Side-chain swaps in an antibody Fv against a GRIP1 PDZ domain

The target is a PDZ domain of rat glutamate receptor-interacting protein 1 (GRIP1).

Target sequence: LVEVAKTPGASLGVALTTSVCCNKQVIVIDKIKSASIADRCGALHVGDHILSIDGTSMEYCTLAEATQFLANTTDQVKLEILPHH

Starting antibody Fv, numbered sequentially along each chain: VH: EVQLVESGGGLVQPGGSLRLSCAASGFTLSRSFMNWVRQAPGKGLEWVGEIRQILGIKTTHYAESVKGRFTISRDDSKNSLYLQMNSLKTEDTAVYYCARKIVLSRSEDGYIGQLDPWGQGTTVTVSS VL: DIVMTQTPLSLSVTPGQPASISCKSSQSLENDFDVSLLNWVLQKPGQSPQRLIYEASKRFSGVPDRFSGSGSGTDFTLKISRVEAEDVGVYYCMQTRGLITFGQGTKLEIK

Predicted starting complex, target first:
Amino acid sequence: LVEVAKTPGASLGVALTTSVCCNKQVIVIDKIKSASIADRCGALHVGDHILSIDGTSMEYCTLAEATQFLANTTDQVKLEILPHH
Amino acid sequence: EVQLVESGGGLVQPGGSLRLSCAASGFTLSRSFMNWVRQAPGKGLEWVGEIRQILGIKTTHYAESVKGRFTISRDDSKNSLYLQMNSLKTEDTAVYYCARKIVLSRSEDGYIGQLDPWGQGTTVTVSS
Amino acid sequence: DIVMTQTPLSLSVTPGQPASISCKSSQSLENDFDVSLLNWVLQKPGQSPQRLIYEASKRFSGVPDRFSGSGSGTDFTLKISRVEAEDVGVYYCMQTRGLITFGQGTKLEIK
Repeated sequence: LVEVAKTPGASLGVALTTSVCCNKQVIVIDKIKSASIADRCGALHVGDHILSIDGTSMEYCTLAEATQFLANTTDQVKLEILPHH
Repeated sequence: EVQLVESGGGLVQPGGSLRLSCAASGFTLSRSFMNWVRQAPGKGLEWVGEIRQILGIKTTHYAESVKGRFTISRDDSKNSLYLQMNSLKTEDTAVYYCARKIVLSRSEDGYIGQLDPWGQGTTVTVSS
Repeated sequence: DIVMTQTPLSLSVTPGQPASISCKSSQSLENDFDVSLLNWVLQKPGQSPQRLIYEASKRFSGVPDRFSGSGSGTDFTLKISRVEAEDVGVYYCMQTRGLITFGQGTKLEIK
């Protein structure tokens, strides 16, 4: 579980994509913008699976829905992460 | 198999109206970004508009050339997309395609992906 | 709207020879992640358009490796290393940085 403080109206600086793991679609961090909130926090890396956003499971979410959940966050976001290792 | 099938094209006089349909199979249309693209005879592709719904919020966007005259809608129970065309002009004569936008990655700057699949197209002819 | 300009508009190629198509945009297609939001689409004779390239240079599954894309910013190129008869059709660049717009198309023919 990763908790990240955000400036209201600011993005984390991540781009998301989908991947397949065990015949299931998963949401994965595709890119992290340099000097962004996500980059500076040090707990998020390209390839990490996002399992939930603020308690909402990403299972069966489309990429657009997952991105919108991140965009709806304000002063912090809680992410459940499976590291890419 | 993922498929899109357009219908409803035909001959109409300038100033008339026509409604095109696009039936989707193999995927849930309401969770996808759906587009209309047209191609005038002997010409290139021209984007017409898009409808999307994300977490219950529905938005539409239109090319300037059709804004105010065309309306995109859908019927989720029929898994179908529609293009209502009003105040038709001879310049609207084209083959009309529906297409799904595949979103491969998303950030605030836009979507990485392309249109797939495309339907077979339906022909609209506007002439007197 | 972002204007997309292709050159040439028509290209006639001997089978087995290379082909090159240029696409220029009226503004940068780079996003905040330095990704070029430029795509290539092929419309074969009598068919609906089909996908080829995304992110300026990445091929979709099933696209032969003789197709390659390159470029960034406002200048992009599609190359076919050895043209085959099945490659005939009209090639369009398409940007997704803003509201979708297409280039004029480049008709590829075999001579």

All structures and binding changes here are predicted by a computational model rather than measured.

The first candidate carries heavy-chain p.Ser107Ile, in CDR-H3, where the serine rests against target Ala15. If this swap is introduced, binding is predicted to weaken. The isoleucine cannot be placed reliably, so its contacts are unknown, though a bulky, branched side chain may fit poorly here. The starting design remains the current lead.

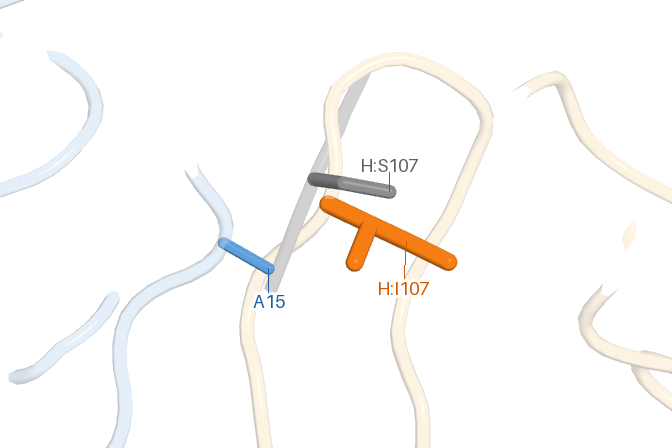
Heavy-chain p.Ser107Ile, with the old side chain in gray, the new one in orange and target Ala15 in blue. Throughout, dashed lines are the polar contacts of just the one model drawn; the text counts only contacts that most of the models share.

Light-chain p.Phe33Gln replaces a CDR-L1 ring that lies across target Gly13, Val14, Ala15, Lys31, Ile32 and Lys33. The predicted effect on binding is detrimental, and the phenylalanine stays. The model gives no trustworthy position for the glutamine. A flexible polar side chain is probably a poor substitute for a flat, nonpolar face that covers so much surface.

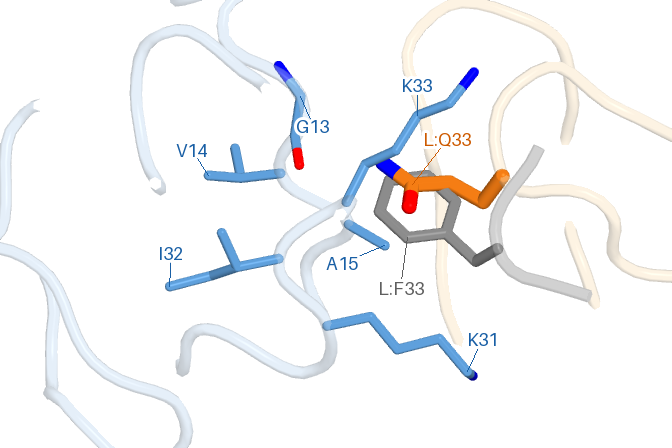
Light-chain p.Phe33Gln with target Gly13 to Ala15 and Lys31 to Lys33.

The next candidate pairs heavy-chain p.Arg31Trp and p.Leu55Ser. Arg31, in CDR-H1, hydrogen-bonds to the backbone of target Tyr60, touches Thr62 and forms a salt bridge with Glu65. Leu55, in CDR-H2, leans on the target helix at Glu65, Gln68 and Phe69. Think of the pair as neutral for predicted binding, and so not carried forward.

The tryptophan finds no lasting partner, the serine only grazes target Gln68, and heavy-chain Phe33 and Ile54 lose their helix contacts. Meanwhile, heavy-chain Ile112 meets target Lys31, and light-chain Glu55 nears the like charge of target Asp30. The contacts do not explain why these losses cost so little.

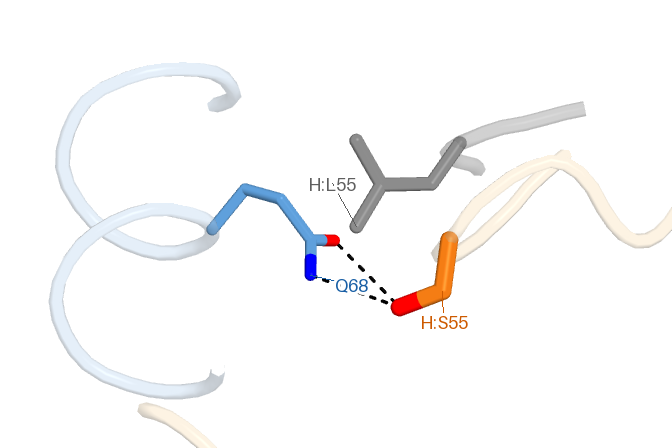
Heavy-chain p.Leu55Ser with target Gln68, the old binder overlaid on the new pose.

Light-chain p.Ile100Pro changes a CDR-L3 residue with no persistent contact with the target. In the model, this mutant looks like a wash. The proline also stays out of the interface, which likely explains the indifference. The starting design is still the current lead.

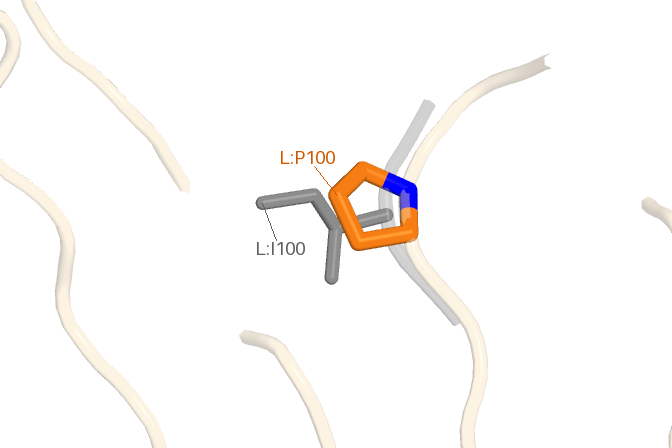
Light-chain p.Ile100Pro, with no target residue near enough to draw.

Heavy-chain p.Arg106Met alters a CDR-H3 residue that touches target Thr67 and shares a backbone-to-backbone hydrogen bond with target Leu16. The predicted consequence is greatly strengthened binding, and this candidate becomes the current lead. Methionine keeps those contacts and adds packing against target Leu63 and Ala64. This largely nonpolar patch of helix probably prefers a flexible hydrophobic chain to a charged group that is costly to shield from water.

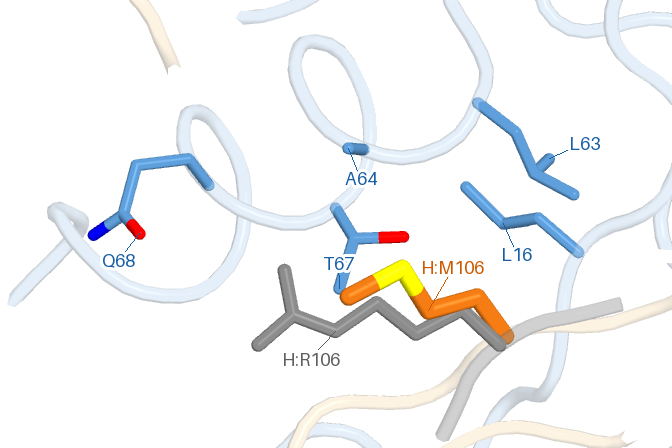
Heavy-chain p.Arg106Met with target Leu16, Leu63, Ala64, Thr67 and Gln68.

Heavy-chain p.Met106Leu replaces that methionine, which bonds to target Leu16 and sits against Leu63, Ala64 and Thr67. If leucine is introduced, binding is expected to weaken, so methionine is retained. Leucine has the same partners, and heavy-chain Glu108 even gains hydrogen bonds to target Ser11 and the Ala71 backbone. The contacts therefore miss the cause. Perhaps a branched side chain follows the surface less closely than an unbranched one.

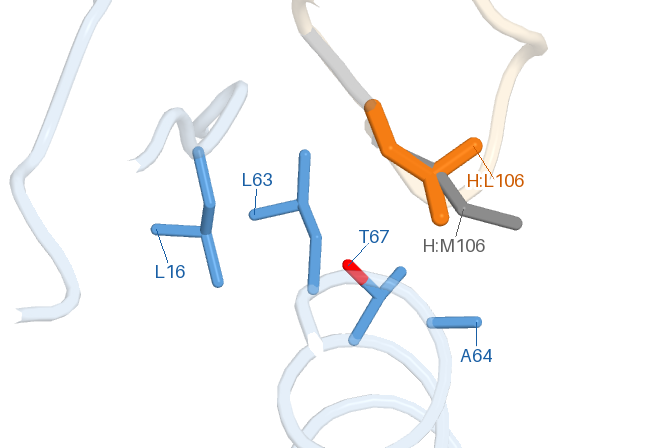
Heavy-chain p.Met106Leu with target Leu16, Leu63, Ala64 and Thr67.

Light-chain p.Asp32Glu lengthens a CDR-L1 acid that rests on target Lys33 and forms a salt bridge with it. The computed effect on binding is neutral, and the current lead is unchanged. Glutamate still touches the lysine but loses the salt bridge. That bridge may be worth little, as is common when water competes for the charges.

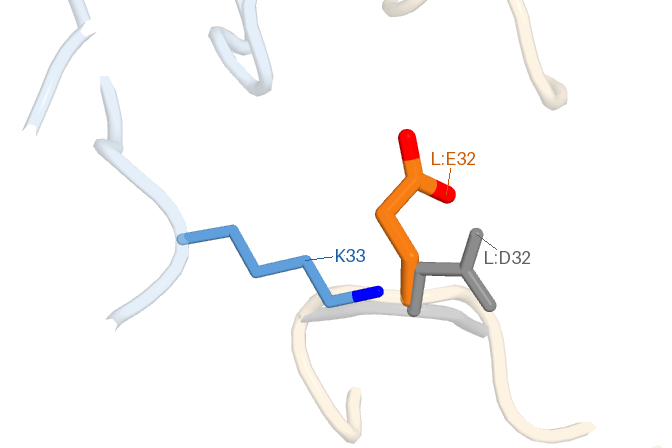
Light-chain p.Asp32Glu with target Lys33.

Heavy-chain p.Val103Leu enlarges a CDR-H3 residue that only brushes target Leu63. Think of this swap as an upgrade to predicted binding, one that joins heavy-chain Met106 in the current lead. Leucine reaches target Ala64 as well as Leu63, though both contacts are faint. Its extra carbon may fill a little space beside the helix, but such light contact is only a partial explanation.

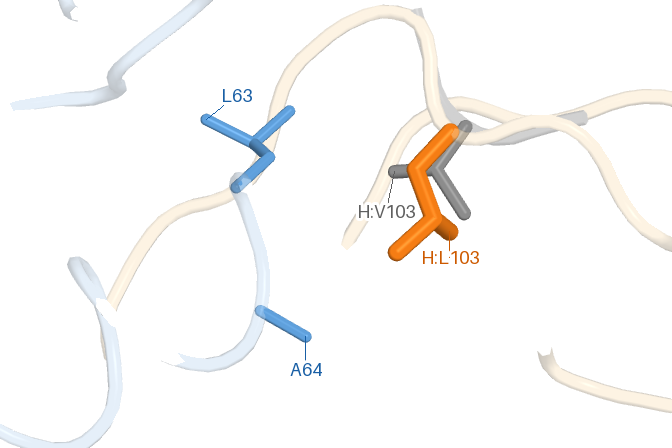
Heavy-chain p.Val103Leu with target Leu63 and Ala64.

Heavy-chain p.Arg31Ile and p.Met106Ile come together. The arginine engages target Tyr60, Thr62 and Glu65, and the methionine engages target Leu16, Leu63, Ala64 and Thr67. In the model, this mutant looks like a large step backward, and it is set aside.

Ile31 keeps only the contact with target Thr62. Ile106 keeps all of methionine's partners, and heavy-chain Glu108 adds a hydrogen bond to the target Ala71 backbone. Lost polar bonds at 31 and branching at 106 are both plausible costs, but they cannot be separated here.

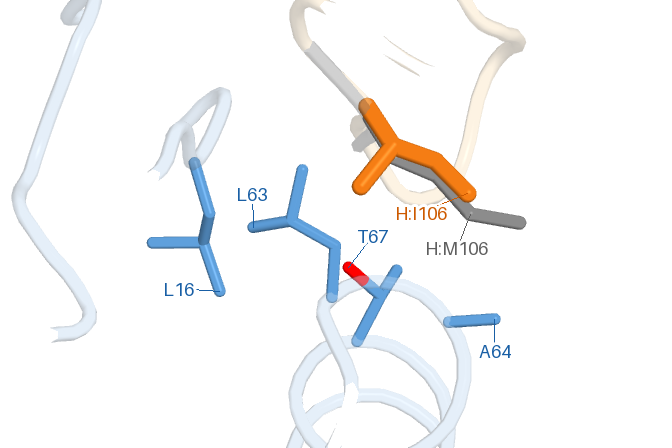
Heavy-chain p.Met106Ile with target Leu16, Leu63, Ala64 and Thr67.

Light-chain p.Asp32Glu returns, now with heavy-chain Leu103 present. The aspartate again has packing and a salt bridge with target Lys33. The predicted consequence is preserved binding, and the current lead stands. As before, glutamate keeps only the packing, which supports the inference that the bridge contributes little.

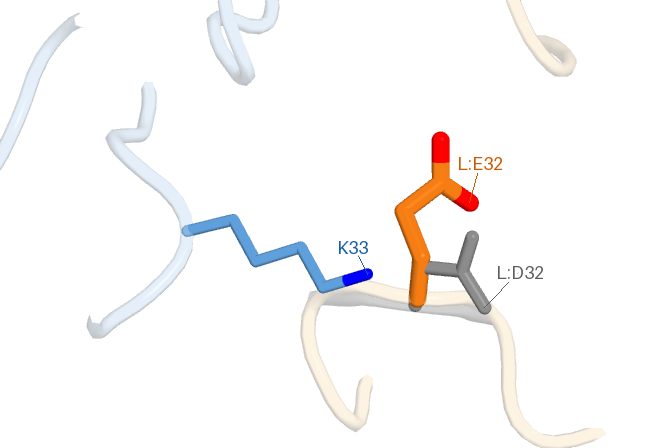
Light-chain p.Asp32Glu beside target Lys33.

Heavy-chain p.Glu108Phe replaces a CDR-H3 glutamate that, in the current lead, touches target Ser11 and Ala71 and hydrogen-bonds to the Leu12 backbone. If phenylalanine is introduced, binding is predicted to weaken, so the swap is dropped. Only the contact with target Ala71 survives. The site seems to suit a polar side chain that can bond to the target loop, which a hydrocarbon ring cannot do.

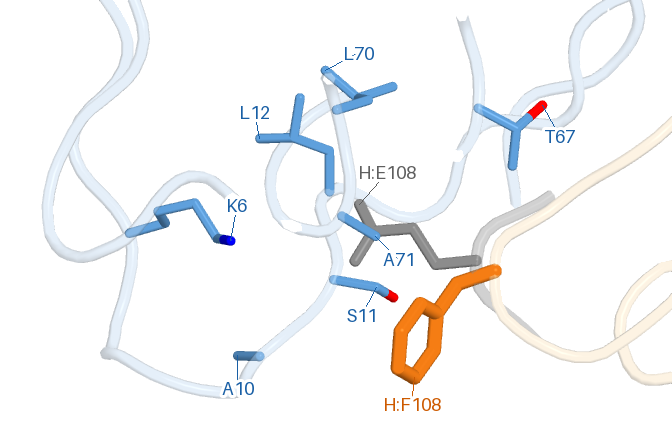
Heavy-chain p.Glu108Phe with target residues including Ser11, Leu12 and Ala71.

Heavy-chain p.Leu103Tyr changes the leucine that skims target Leu63 and Ala64. The modelled effect on binding is strongly detrimental, and leucine stays. Tyrosine grazes only Leu63, while heavy-chain Glu108 gains a hydrogen bond to the target Ala71 backbone. These small shifts do not account for so large a loss. The series of valine, leucine and tyrosine suggests room for a medium aliphatic side chain but not for a long, rigid ring.

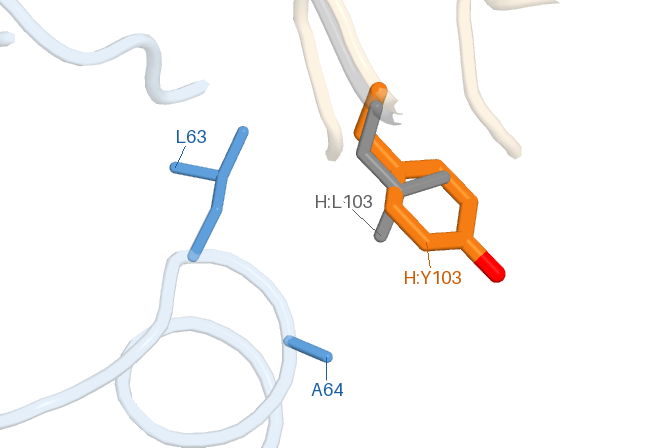
Heavy-chain p.Leu103Tyr with target Leu63 and Ala64.

Another candidate combines heavy-chain p.Met106Gln and p.Asp109Leu. The methionine links target Leu16 to the helix at Leu63, Ala64 and Thr67, while the aspartate, also in CDR-H3, just reaches target Ser11. Think of the pair as a major downgrade to predicted binding, with neither swap kept.

Glutamine retains methionine's contacts and adds a hydrogen bond to the target Ala64 backbone. Leucine remains marginal at target Ser11, and light-chain Asp32 loses its salt bridge to target Lys33. The new bond may not repay the cost of placing an amide against nonpolar surface, although either swap could be responsible.

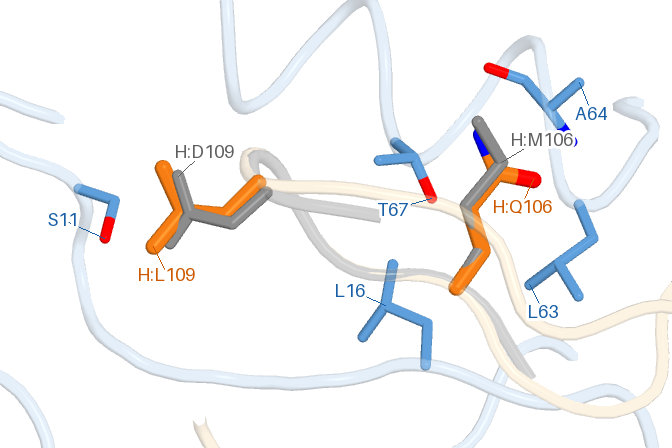
Heavy-chain p.Met106Gln and p.Asp109Leu with target Ser11, Leu16, Leu63, Ala64 and Thr67.

Heavy-chain p.Ser105Asn and p.Glu108Trp both fall in CDR-H3. The serine hydrogen-bonds to target Asp30 and the Leu16 backbone, and the glutamate contacts target Ser11, Leu12 and Ala71. By prediction, this mutant looks like a long step backward, and the current lead holds.

Asparagine keeps only the bond to target Asp30. Tryptophan touches and hydrogen-bonds to target Ser11 but gives up Leu12 and Ala71. Each position thus loses a bond to the target backbone, and either loss may contribute.

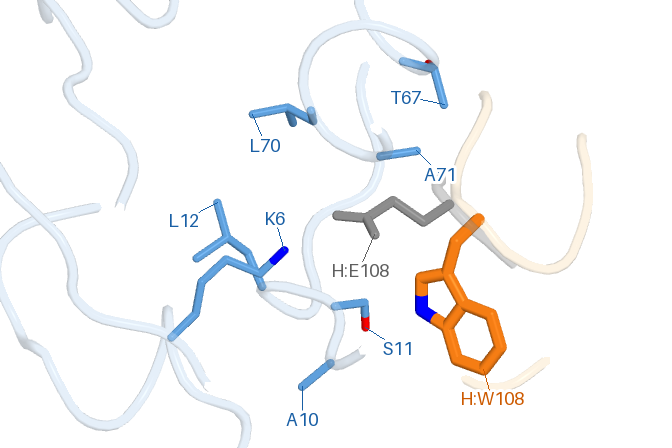
Heavy-chain p.Glu108Trp with target residues including Ser11, Leu12 and Ala71.

Heavy-chain p.Leu104Asp alters a CDR-H3 residue whose backbone hydrogen-bonds to target Thr17. The computed consequence is weakened binding, so leucine is retained. Aspartate makes the same backbone bond, leaving the result unexplained by contacts. A negative charge here might unsettle the loop or be costly to desolvate.

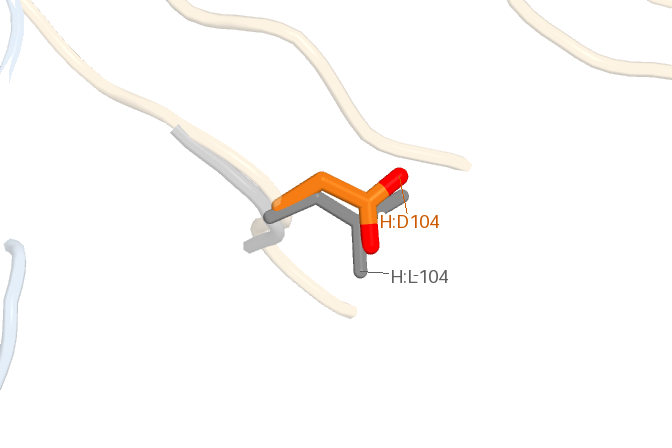
Heavy-chain p.Leu104Asp, with no target residue near enough to draw.

Heavy-chain p.Asp109Asn is next combined with light-chain p.Asp32Glu. The heavy-chain aspartate brushes target Ser11, and the light-chain aspartate has its packing and salt bridge with target Lys33. If both swaps are introduced, binding is predicted to improve, and both enter the current lead.

Asparagine still only brushes target Ser11, and glutamate touches Lys33 without the bridge. Because the light-chain swap alone is neutral on the same background, the gain probably comes from p.Asp109Asn, by itself or through the pairing. No new contact explains it, though removing a negative charge next to heavy-chain Glu108 may help.

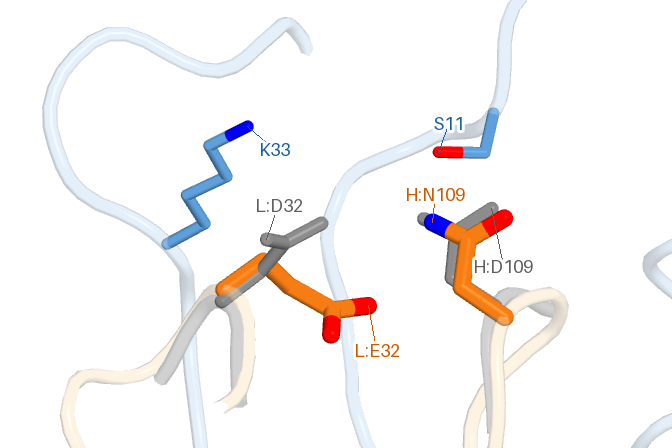
Light-chain p.Asp32Glu and heavy-chain p.Asp109Asn with target Ser11 and Lys33.

Heavy-chain p.Arg31Leu and p.Ser107Leu replace the arginine that engages target Tyr60, Thr62 and Glu65 and the serine that rests on target Ala15. The predicted effect on binding is strongly detrimental, and the pair is not kept.

Leu31 touches target Thr62 but loses the hydrogen bond and salt bridge. Leu107 still meets target Ala15, and heavy-chain Glu108 gains a hydrogen bond to target Ser11. The missing polar bonds may matter, as may extra bulk at 107, which would agree with the earlier isoleucine result there.

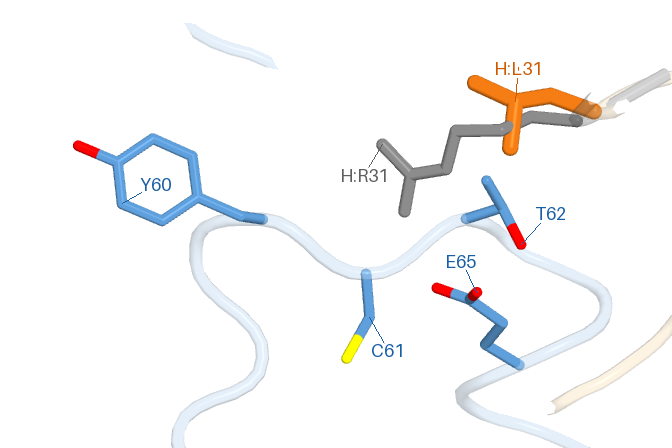
Heavy-chain p.Arg31Leu with target Tyr60, Cys61, Thr62 and Glu65.

The best design of the series carries heavy-chain p.Val103Leu, p.Arg106Met and p.Asp109Asn with light-chain p.Asp32Glu. It is predicted to bind far better than the start, and its interface is modelled with confidence.

Its sequence: VH: EVQLVESGGGLVQPGGSLRLSCAASGFTLSRSFMNWVRQAPGKGLEWVGEIRQILGIKTTHYAESVKGRFTISRDDSKNSLYLQMNSLKTEDTAVYYCARKILLSMSENGYIGQLDPWGQGTTVTVSS VL: DIVMTQTPLSLSVTPGQPASISCKSSQSLENEFDVSLLNWVLQKPGQSPQRLIYEASKRFSGVPDRFSGSGSGTDFTLKISRVEAEDVGVYYCMQTRGLITFGQGTKLEIK

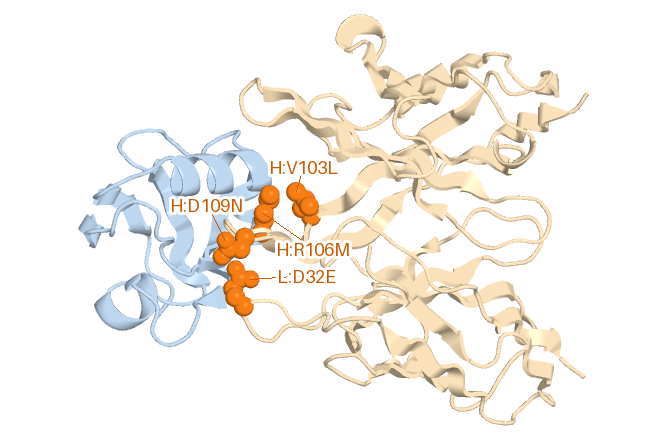
The final complex, with the target pale blue, the binder pale orange and the side chains that differ from the start as orange spheres.

For this target, the predictions favor a CDR-H3 that hydrogen-bonds to the target strand at Leu16 and Thr17 while offering nonpolar side chains to the helix at Leu63, Ala64 and Thr67. On the heavy chain, that means flexible methionine at 106, ahead of arginine or leucine, and medium-sized leucine at 103, ahead of valine or tyrosine. They also favor heavy-chain leucine over aspartate at 104, small serine at 107 and polar glutamate at 108. Serine at 105 and uncharged asparagine at 109 are supported only by paired swaps.

Around that loop, the predictions favor aromatic light-chain Phe33 across the target's Gly13 to Ala15 and Lys31 to Lys33, while light-chain position 32 accepts either acid. Heavy-chain Arg31, Phe33, Ile54 and Leu55 line the target helix, but their importance is less certain, since one candidate sheds most of their contacts at no clear predicted cost. The changes to avoid are bulky rings at heavy-chain 103 and 108, added bulk at 107, and loss of the light-chain Phe33 ring. An extra hydrogen bond is not enough to recommend a swap, because several candidates gain one and are still predicted to bind more weakly.